Substitutions in a minibinder against a GyrI-like protein

The target is a GyrI-like domain-containing protein from Marinilabiliales. Its binding site combines helices, strands and loops into a surface rich in aromatic and aliphatic side chains, with several acidic residues among them. All structures and outcomes here are model predictions, not experimental findings.

Target sequence: METKKIEKTLVASHSLKTTLSKIYEAVGVIPNKVKEGIEKQNISPVAPQIWNYIDCNGSMDAEFTLEVCIPVDKKGTDTEFISYKELQDFSCEAHTHNGPWSDFVEVYPKLFGELEKQGKAYTGNVREVYHNCDFEDQNKCVTEIQIEVK

Starting binder sequence: MSSDSSERRRRFLLFIIALAAVRLMQLIEENEPGNPSTEEVIELLRELIEALREGNKKEIKRLIKRIIRLMKEGGFSKEIIKMLEKIEKAVKEL

Predicted complex (target, then binder):
């Protein structure tokens, strides 16, 4: 894993407090709606899409806030679905995974094991940076996993 | 590592497993829309996500076995079946 400090990043985003039972809607529609929303405003992505997972500390209403972000170089106008905001500085341990997203269930336990050996504490925030998404050949996928630590 | 940190890790791993099941549902809808078993497989995957949330180990095991059987009988791709087998392994190690 690689130690990184990610600087503040302007994004177009949609945030959803979610439970395991409601996660299907989030995955099914949110990414395309964010992409379509910025296109309607003539705003283009400037970097790969980011999925931000924010632990809700055992809240009964939601297990995680899922935040789908597209980095942009200018603010558009907020809508009911899209918020333009600045993601704050992010101090993390990073791992770039080459291969299908179906591997993530095997990758994350290994990364947490590495953090434990280093005495680093997961804060409850994780980002997935989708450098390449290839639905035709998922072996070409490149995803950077960023686990926030303190 | 504190017990709070261990619980935070467990919540995330469980969430990632559930997300993998949801992504599998999307992949099936995109690549198997004409398969007569697709609707039943999708419904059982929704039930699996509920069983994961409830921590119902017997129901999780029963659902995974039934879904794999339906996928094989329905002629789903080996790659799709393997994705569910990865989820099964991850649940056993959780």
């Amino acid at each position: 894993m690689e130690t990184k400090k990610i600087e503040k990043t302007l994004v177009a985003s949609h945030s959803l407090k979610t439970t395991l039972s409601k996660i299907y809607e989030a995955v099914g529609v949110i990414p395309n709606k964010v992409k379509e929303g910025i296109e309607k405003q003539n705003i283009s992505p400037v970097a790969p899409q980011i999925w931000n997972y924010i632990d809700c500390n055992g809240s009964m209403d939601a297990e995680f806030t899922l935040e789908v972000c597209i980095p942009v170089d200018k603010k558009g106008t907020d809508t009911e679905f899209i918020s333009y905001k600045e993601l704050q500085d992010f101090s993390c341990e990073a791992h770039t995974h080459n291969g299908p997203w179906s591997d993530f269930v095997e990758v994350y336990p290994k990364l947490f094991g590495e953090l434990e050996k280093q005495g680093k504490a997961y804060t409850g925030n994780v980002r997935e940076v989708y450098h390449n998404c290839d639905f035709e050949d998922q072996n070409k996928c490149v995803t950077e996993i960023q686990i926030e630590v303190k | 590592m504190s017990s709070d940190s261990s619980e935070r890790r467990r919540r995330f791993l469980l969430f990632i497993i559930a997300l993998a099941a949801v992504r599998l549902m999307q992949l099936i809808e995109e690549n198997e829309p004409g398969n007569p078993s697709t609707e039943e497989v999708i419904e059982l995957l929704r039930e699996l996500i509920e069983a994961l949330r409830e921590g119902n180990k017997k129901e999780i095991k029963r659902l995974i076995k039934r879904i794999i059987r339906l996928m094989k009988e329905g002629g789903f791709s080996k790659e799709i079946i393997k994705m569910l087998e990865k989820i099964e392994k991850a649940v056993k190690e959780l």

The 94-residue binder meets the target mainly through helix 1, with further contacts from helices 2 and 4. Each step makes substitutions in the working design, the best binder so far, and is judged against it.

1. Computationally, the binder carrying Phe12 to Arg binds far less favorably than the starting design, which is kept. In helix 1, Phe12 nestles among target Tyr53, Phe64, Tyr108, Phe112, Tyr122 and Val126. Arginine keeps only Phe112, and the binder shifts. A charged group probably suits this largely aromatic pocket poorly.

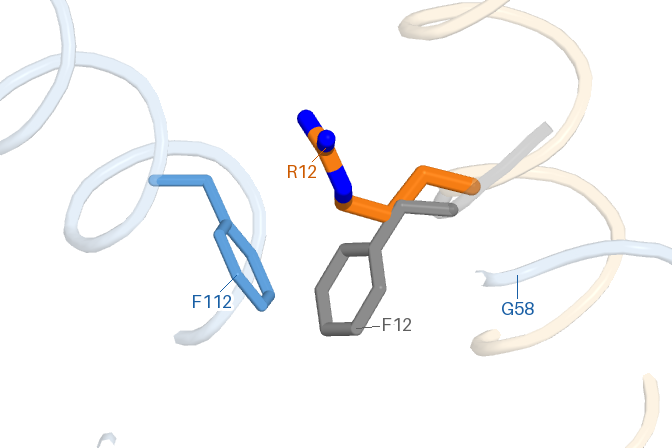
Phe12 to Arg near target Gly58 and Phe112, with the old binder laid onto the new pose, the old side chain gray, the new one orange and target residues blue. These views use one predicted model apiece and draw its polar contacts as dashes; some don't hold up in repeat predictions, and the text doesn't count them.

2. Modeling suggests that, with Ser5 to Tyr and Arg11 to Lys, the binder retains its affinity. Both lie in helix 1. Tyr5 reaches target Ala121 and Lys150, while Lys11 preserves the salt bridge to target Asp55 and hydrogen-bonds to the backbone of Ser59 and Glu63. The added contacts bring no clear benefit, and neither substitution is kept.

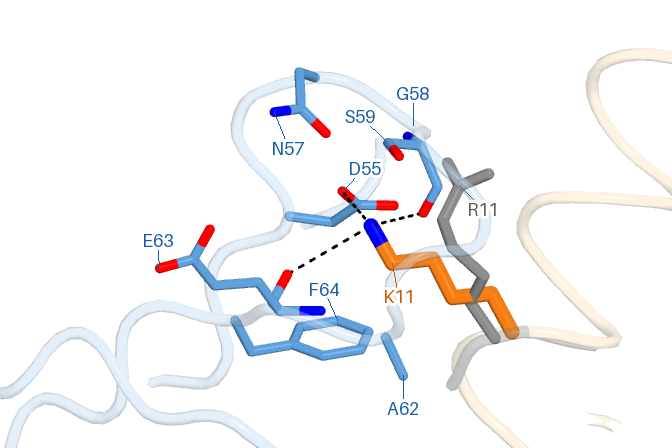
Arg11 to Lys, with target Asp55, Asn57, Ser59, Glu63 and Phe64.

3. Upon Phe15 to His and Leu24 to Phe, the complex is predicted to form far less readily, and the pair is dropped. In helix 1, Phe15 lies against target Thr18, Leu20, Ile23, Tyr53 and Phe64, whereas Leu24 has no stable partner. The variant cannot be placed reliably. A polar histidine may suit that hydrophobic patch badly, but the bulkier residue 24 could also be responsible.

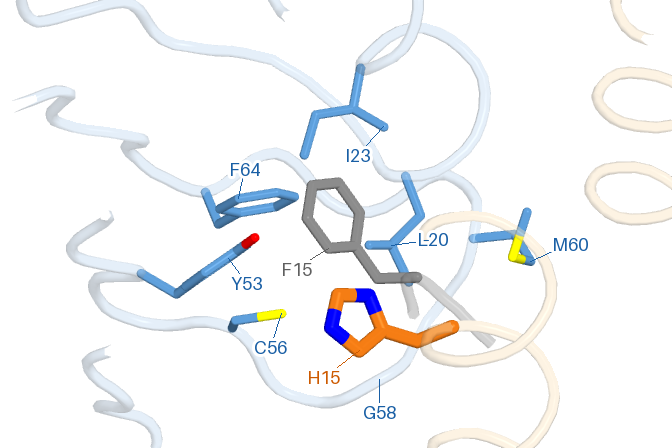
Phe15 to His, with target Leu20, Ile23, Tyr53 and Phe64.

4. With Glu30 to Tyr and Glu79 to Met, the modeled interaction is reinforced, and both enter the working design. Neither glutamate holds a lasting contact. Now Tyr30 in helix 1 meets target Phe135 and Glu136, and Met79 in helix 4 meets target Glu136 and Gln138. Neutral side chains plausibly suit this acidic stretch better than carboxylates do, though neither substitution can be credited alone.

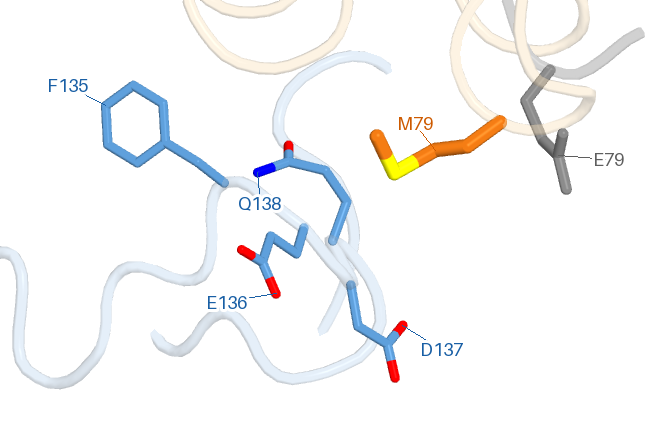
Glu79 to Met, with target Phe135, Glu136, Asp137 and Gln138.

5. Leu19 to Phe seems not to matter for predicted binding, so leucine stays. At this helix 1 position both side chains touch target Leu20 and Tyr53, and the ring adds Ile23. The site apparently accommodates a larger hydrophobic residue without rewarding it.

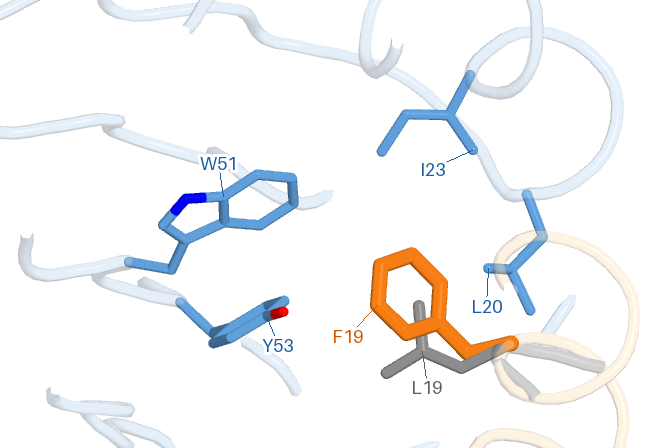
Leu19 to Phe, with target Leu20, Ile23, Trp51 and Tyr53.

6. With Lys89 to Val introduced, the computed affinity holds steady. Helix 4 loses a salt bridge to target Glu106, and valine finds no regular partner. Such ion pairs often contribute little when water competes for both charges, which may apply here. Lysine remains.

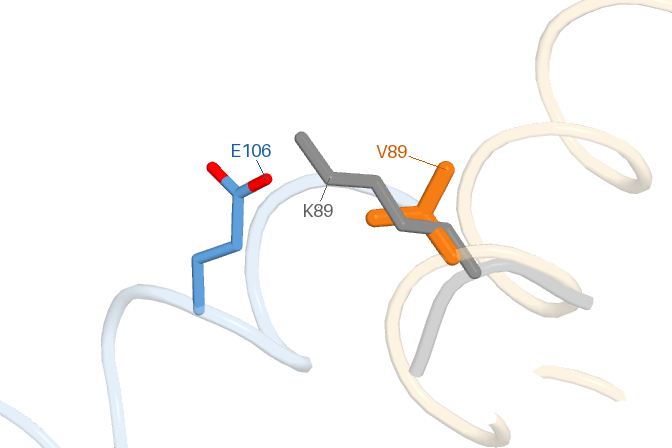
Lys89 to Val, with target Glu106.

7. Computationally, the binder carrying Arg53 to Ile binds comparably to the working design, which is unchanged. Arg53 in helix 2 touches target Met60 and forms a salt bridge with Asp61. Isoleucine rests against target Leu20, Ser21 and Met60, so nonpolar contact may offset the lost ion pair.

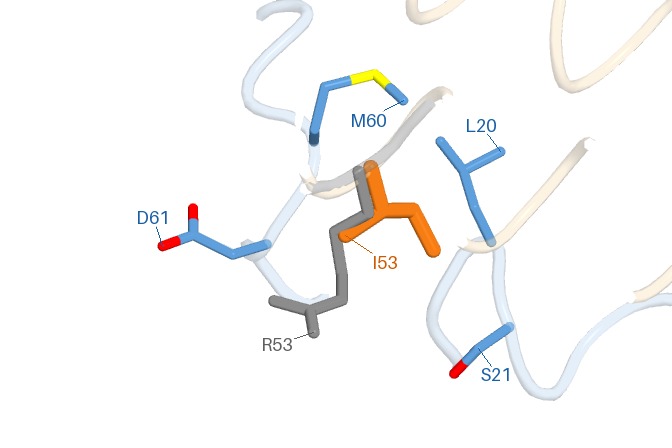
Arg53 to Ile, with target Leu20, Ser21, Met60 and Asp61.

8. Modeling suggests that, with Arg23 to Ser and Met79 to Tyr, the binder loses much of its affinity, and both are discarded. Arg23 in helix 1 pairs with target Glu128, hydrogen-bonds to Tyr53 and Tyr130, and lies against Trp101 and Phe104. Serine loses all of this, Tyr79 only grazes target Pro100 and Ser102, and the binder shifts. Losing the arginine network is a likely cause, but the methionine contacts vanish too.

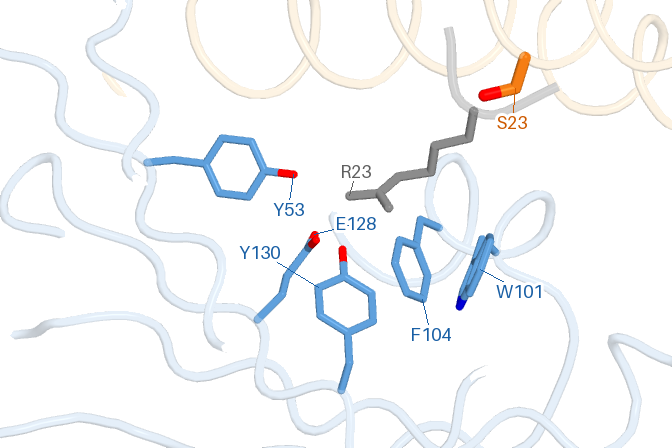
Arg23 to Ser, with target Tyr53, Trp101, Phe104, Glu128 and Tyr130.

9. Upon Ala20 to Val, the complex is predicted to form more readily, and valine joins the working design. From helix 1, alanine hardly reaches target Val105, whereas valine contacts both Ser102 and Val105. Its extra methyl groups probably fill a gap against this target helix, although contacts elsewhere also rearrange.

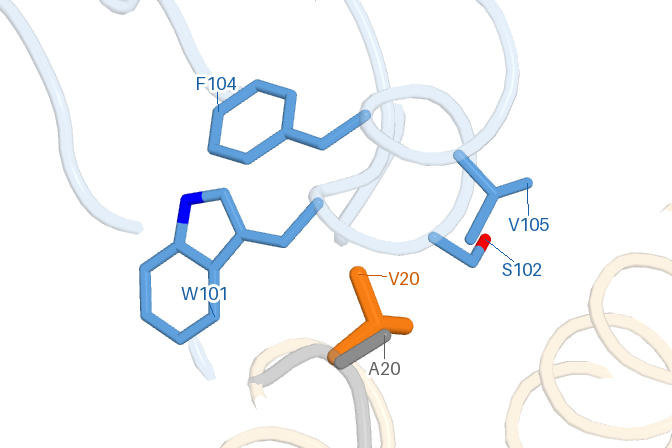
Ala20 to Val, with target Trp101, Ser102, Phe104 and Val105.

10. With Val22 to Thr and Arg23 to Lys, the modeled interaction is undisturbed. In helix 1, Thr22 keeps target Ile23 but loses Tyr24. Lys23 preserves the links to target Trp101, Glu128 and Tyr130, suggesting that either long, positive side chain can serve. Neither substitution is adopted.

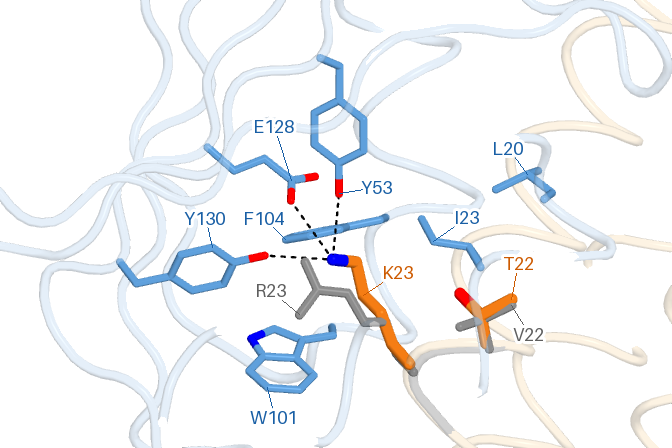
Val22 to Thr and Arg23 to Lys, with target Ile23, Tyr53, Trp101, Glu128 and Tyr130.

11. Arg53 to Phe seems to hurt predicted binding, so arginine stays. The ring keeps target Leu20 but loses Met60 and the Asp61 salt bridge, while binder Leu14 and Phe15 lose contacts with the same target loop. Isoleucine gives up that bridge without penalty in step 7, so the ring's shape is a likelier cause than the missing charge.

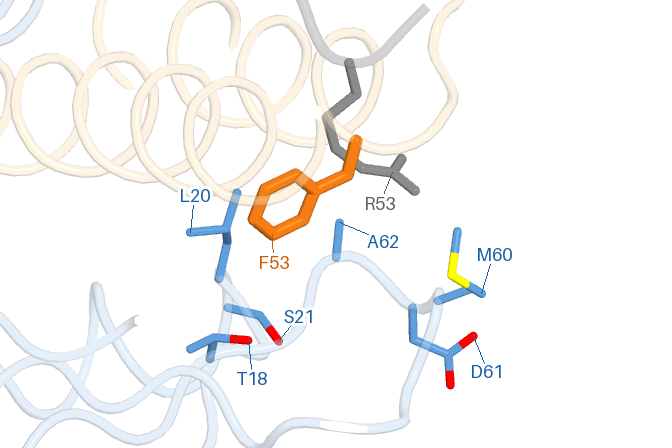
Arg53 to Phe, with target Leu20, Met60 and Asp61.

12. With Ile17 to Asp and Met25 to Leu introduced, the computed affinity falls steeply, and the pair is rejected. In helix 1, Leu25 maintains the contact with target Tyr24, but Asp17 only brushes target Val105, against which isoleucine rests. A carboxylate beside a nonpolar surface is the more plausible culprit, though this step does not isolate it.

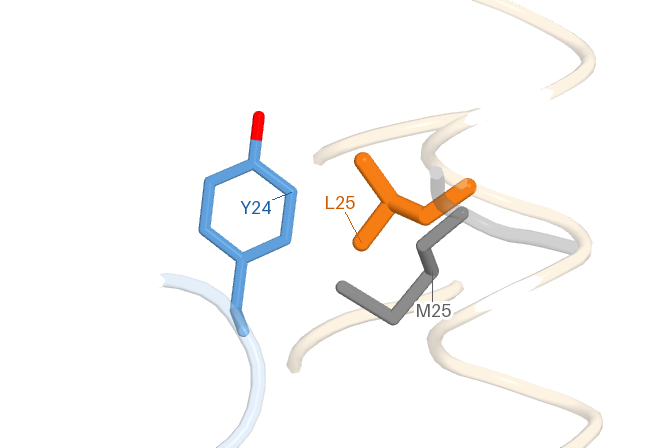
Met25 to Leu, with target Tyr24.

13. Computationally, the binder carrying Val22 to Thr and Gly34 to Asp binds about as well as the working design. Threonine again keeps target Ile23 and releases Tyr24, while binder loop residue 34 has no persistent target contact in either form. Position 22 appears to tolerate a polar group of similar shape. Neither change is carried forward.

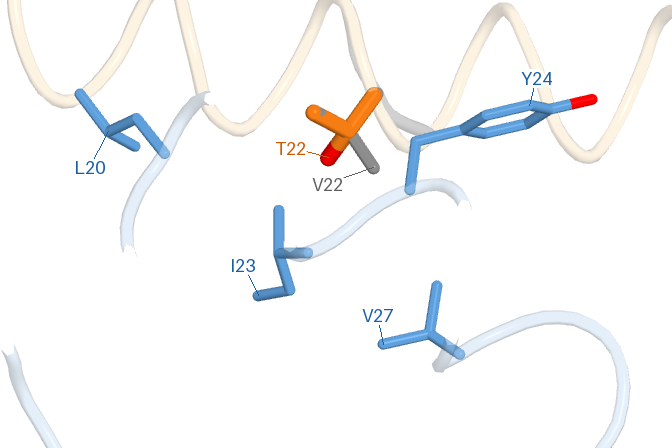
Val22 to Thr, with target Leu20, Ile23, Tyr24 and Val27.

14. Modeling suggests that, with Leu27 to Tyr and Glu50 to Lys, the binder loses affinity, so both are set aside. Tyr27 in helix 1 gains a hydrogen bond to the backbone of target Glu136 but gives up Trp101, and binder Tyr30 and Met79 lose touch with Glu136. In helix 2, Lys50 forfeits the hydrogen bond to target Ser21. Either substitution could account for the decline.

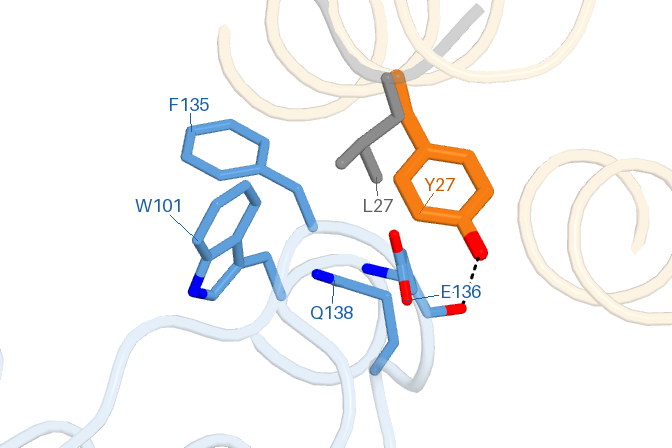
Leu27 to Tyr, with target Trp101, Phe135, Glu136 and Gln138.

15. Upon Arg46 to Lys, the complex is expected to form as readily as before. This helix 2 residue still leans on target Tyr24 but no longer hydrogen-bonds to it, suggesting that the bond contributes little. The working design keeps arginine.

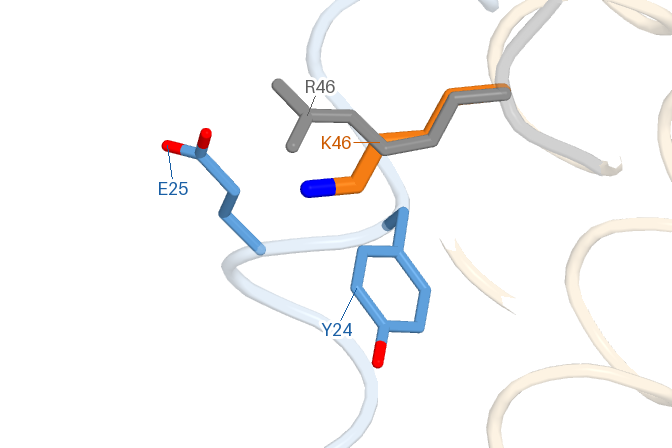
Arg46 to Lys, with target Tyr24 and Glu25.

16. Leu52 to Val seems to make no difference to predicted binding and is not retained. Both side chains merely skim target Met60 from helix 2, which probably explains the tolerance for a shorter one.

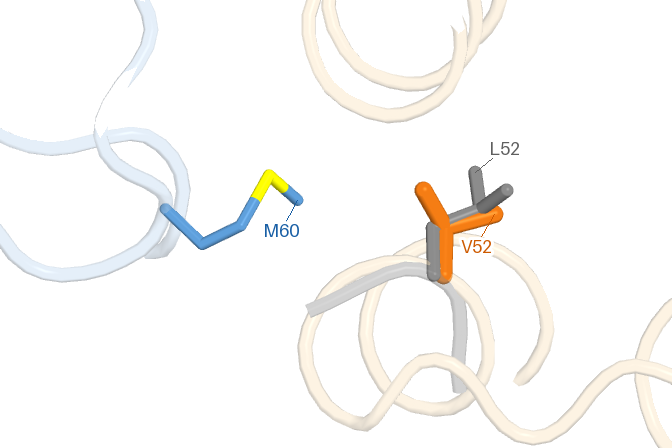
Leu52 to Val, with target Met60.

The best design overall emerges from step 9 and carries Ala20 to Val, Glu30 to Tyr and Glu79 to Met. It is predicted to bind far better than the starting design, and its interface is modeled with confidence.

Final binder sequence: MSSDSSERRRRFLLFIIALVAVRLMQLIEYNEPGNPSTEEVIELLRELIEALREGNKKEIKRLIKRIIRLMKEGGFSKMIIKMLEKIEKAVKEL

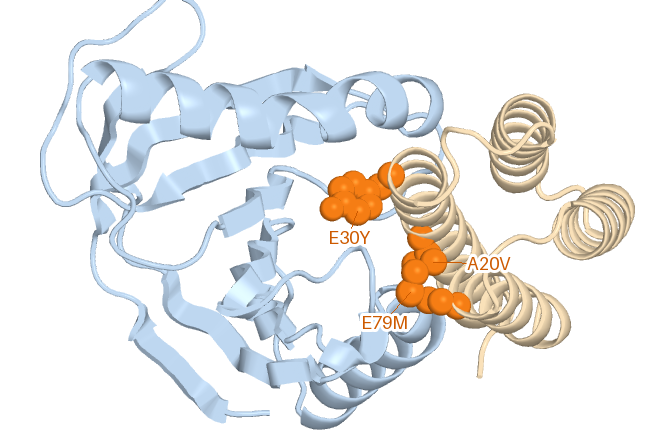
The whole final complex, with the target pale blue, the binder pale orange and the side chains that differ from the start as orange spheres.

The predictions favor a binder whose helix 1 presents a hydrophobic face. That means aromatic Phe12 against target Tyr108 and Phe112, and Val20 rather than alanine against target Ser102 and Val105. Paired substitutions suggest, less directly, keeping binder Phe15, Ile17 and Leu27 nonpolar, with arginine or lysine at position 23 to reach target Glu128 and Tyr130. Beside the target stretch from Phe135 to Gln138, binder Tyr30 and Met79 together are favored over glutamates.

The predictions disfavor arginine at binder position 12 and phenylalanine at 53, where arginine or isoleucine serves. Histidine at 15, aspartate at 17, serine at 23 and tyrosine at 27 are suspect, though each appears only alongside another substitution. The changes tried at binder positions 19, 22, 46, 52 and 89 make little predicted difference, so a contact gained or lost is not enough to judge a design.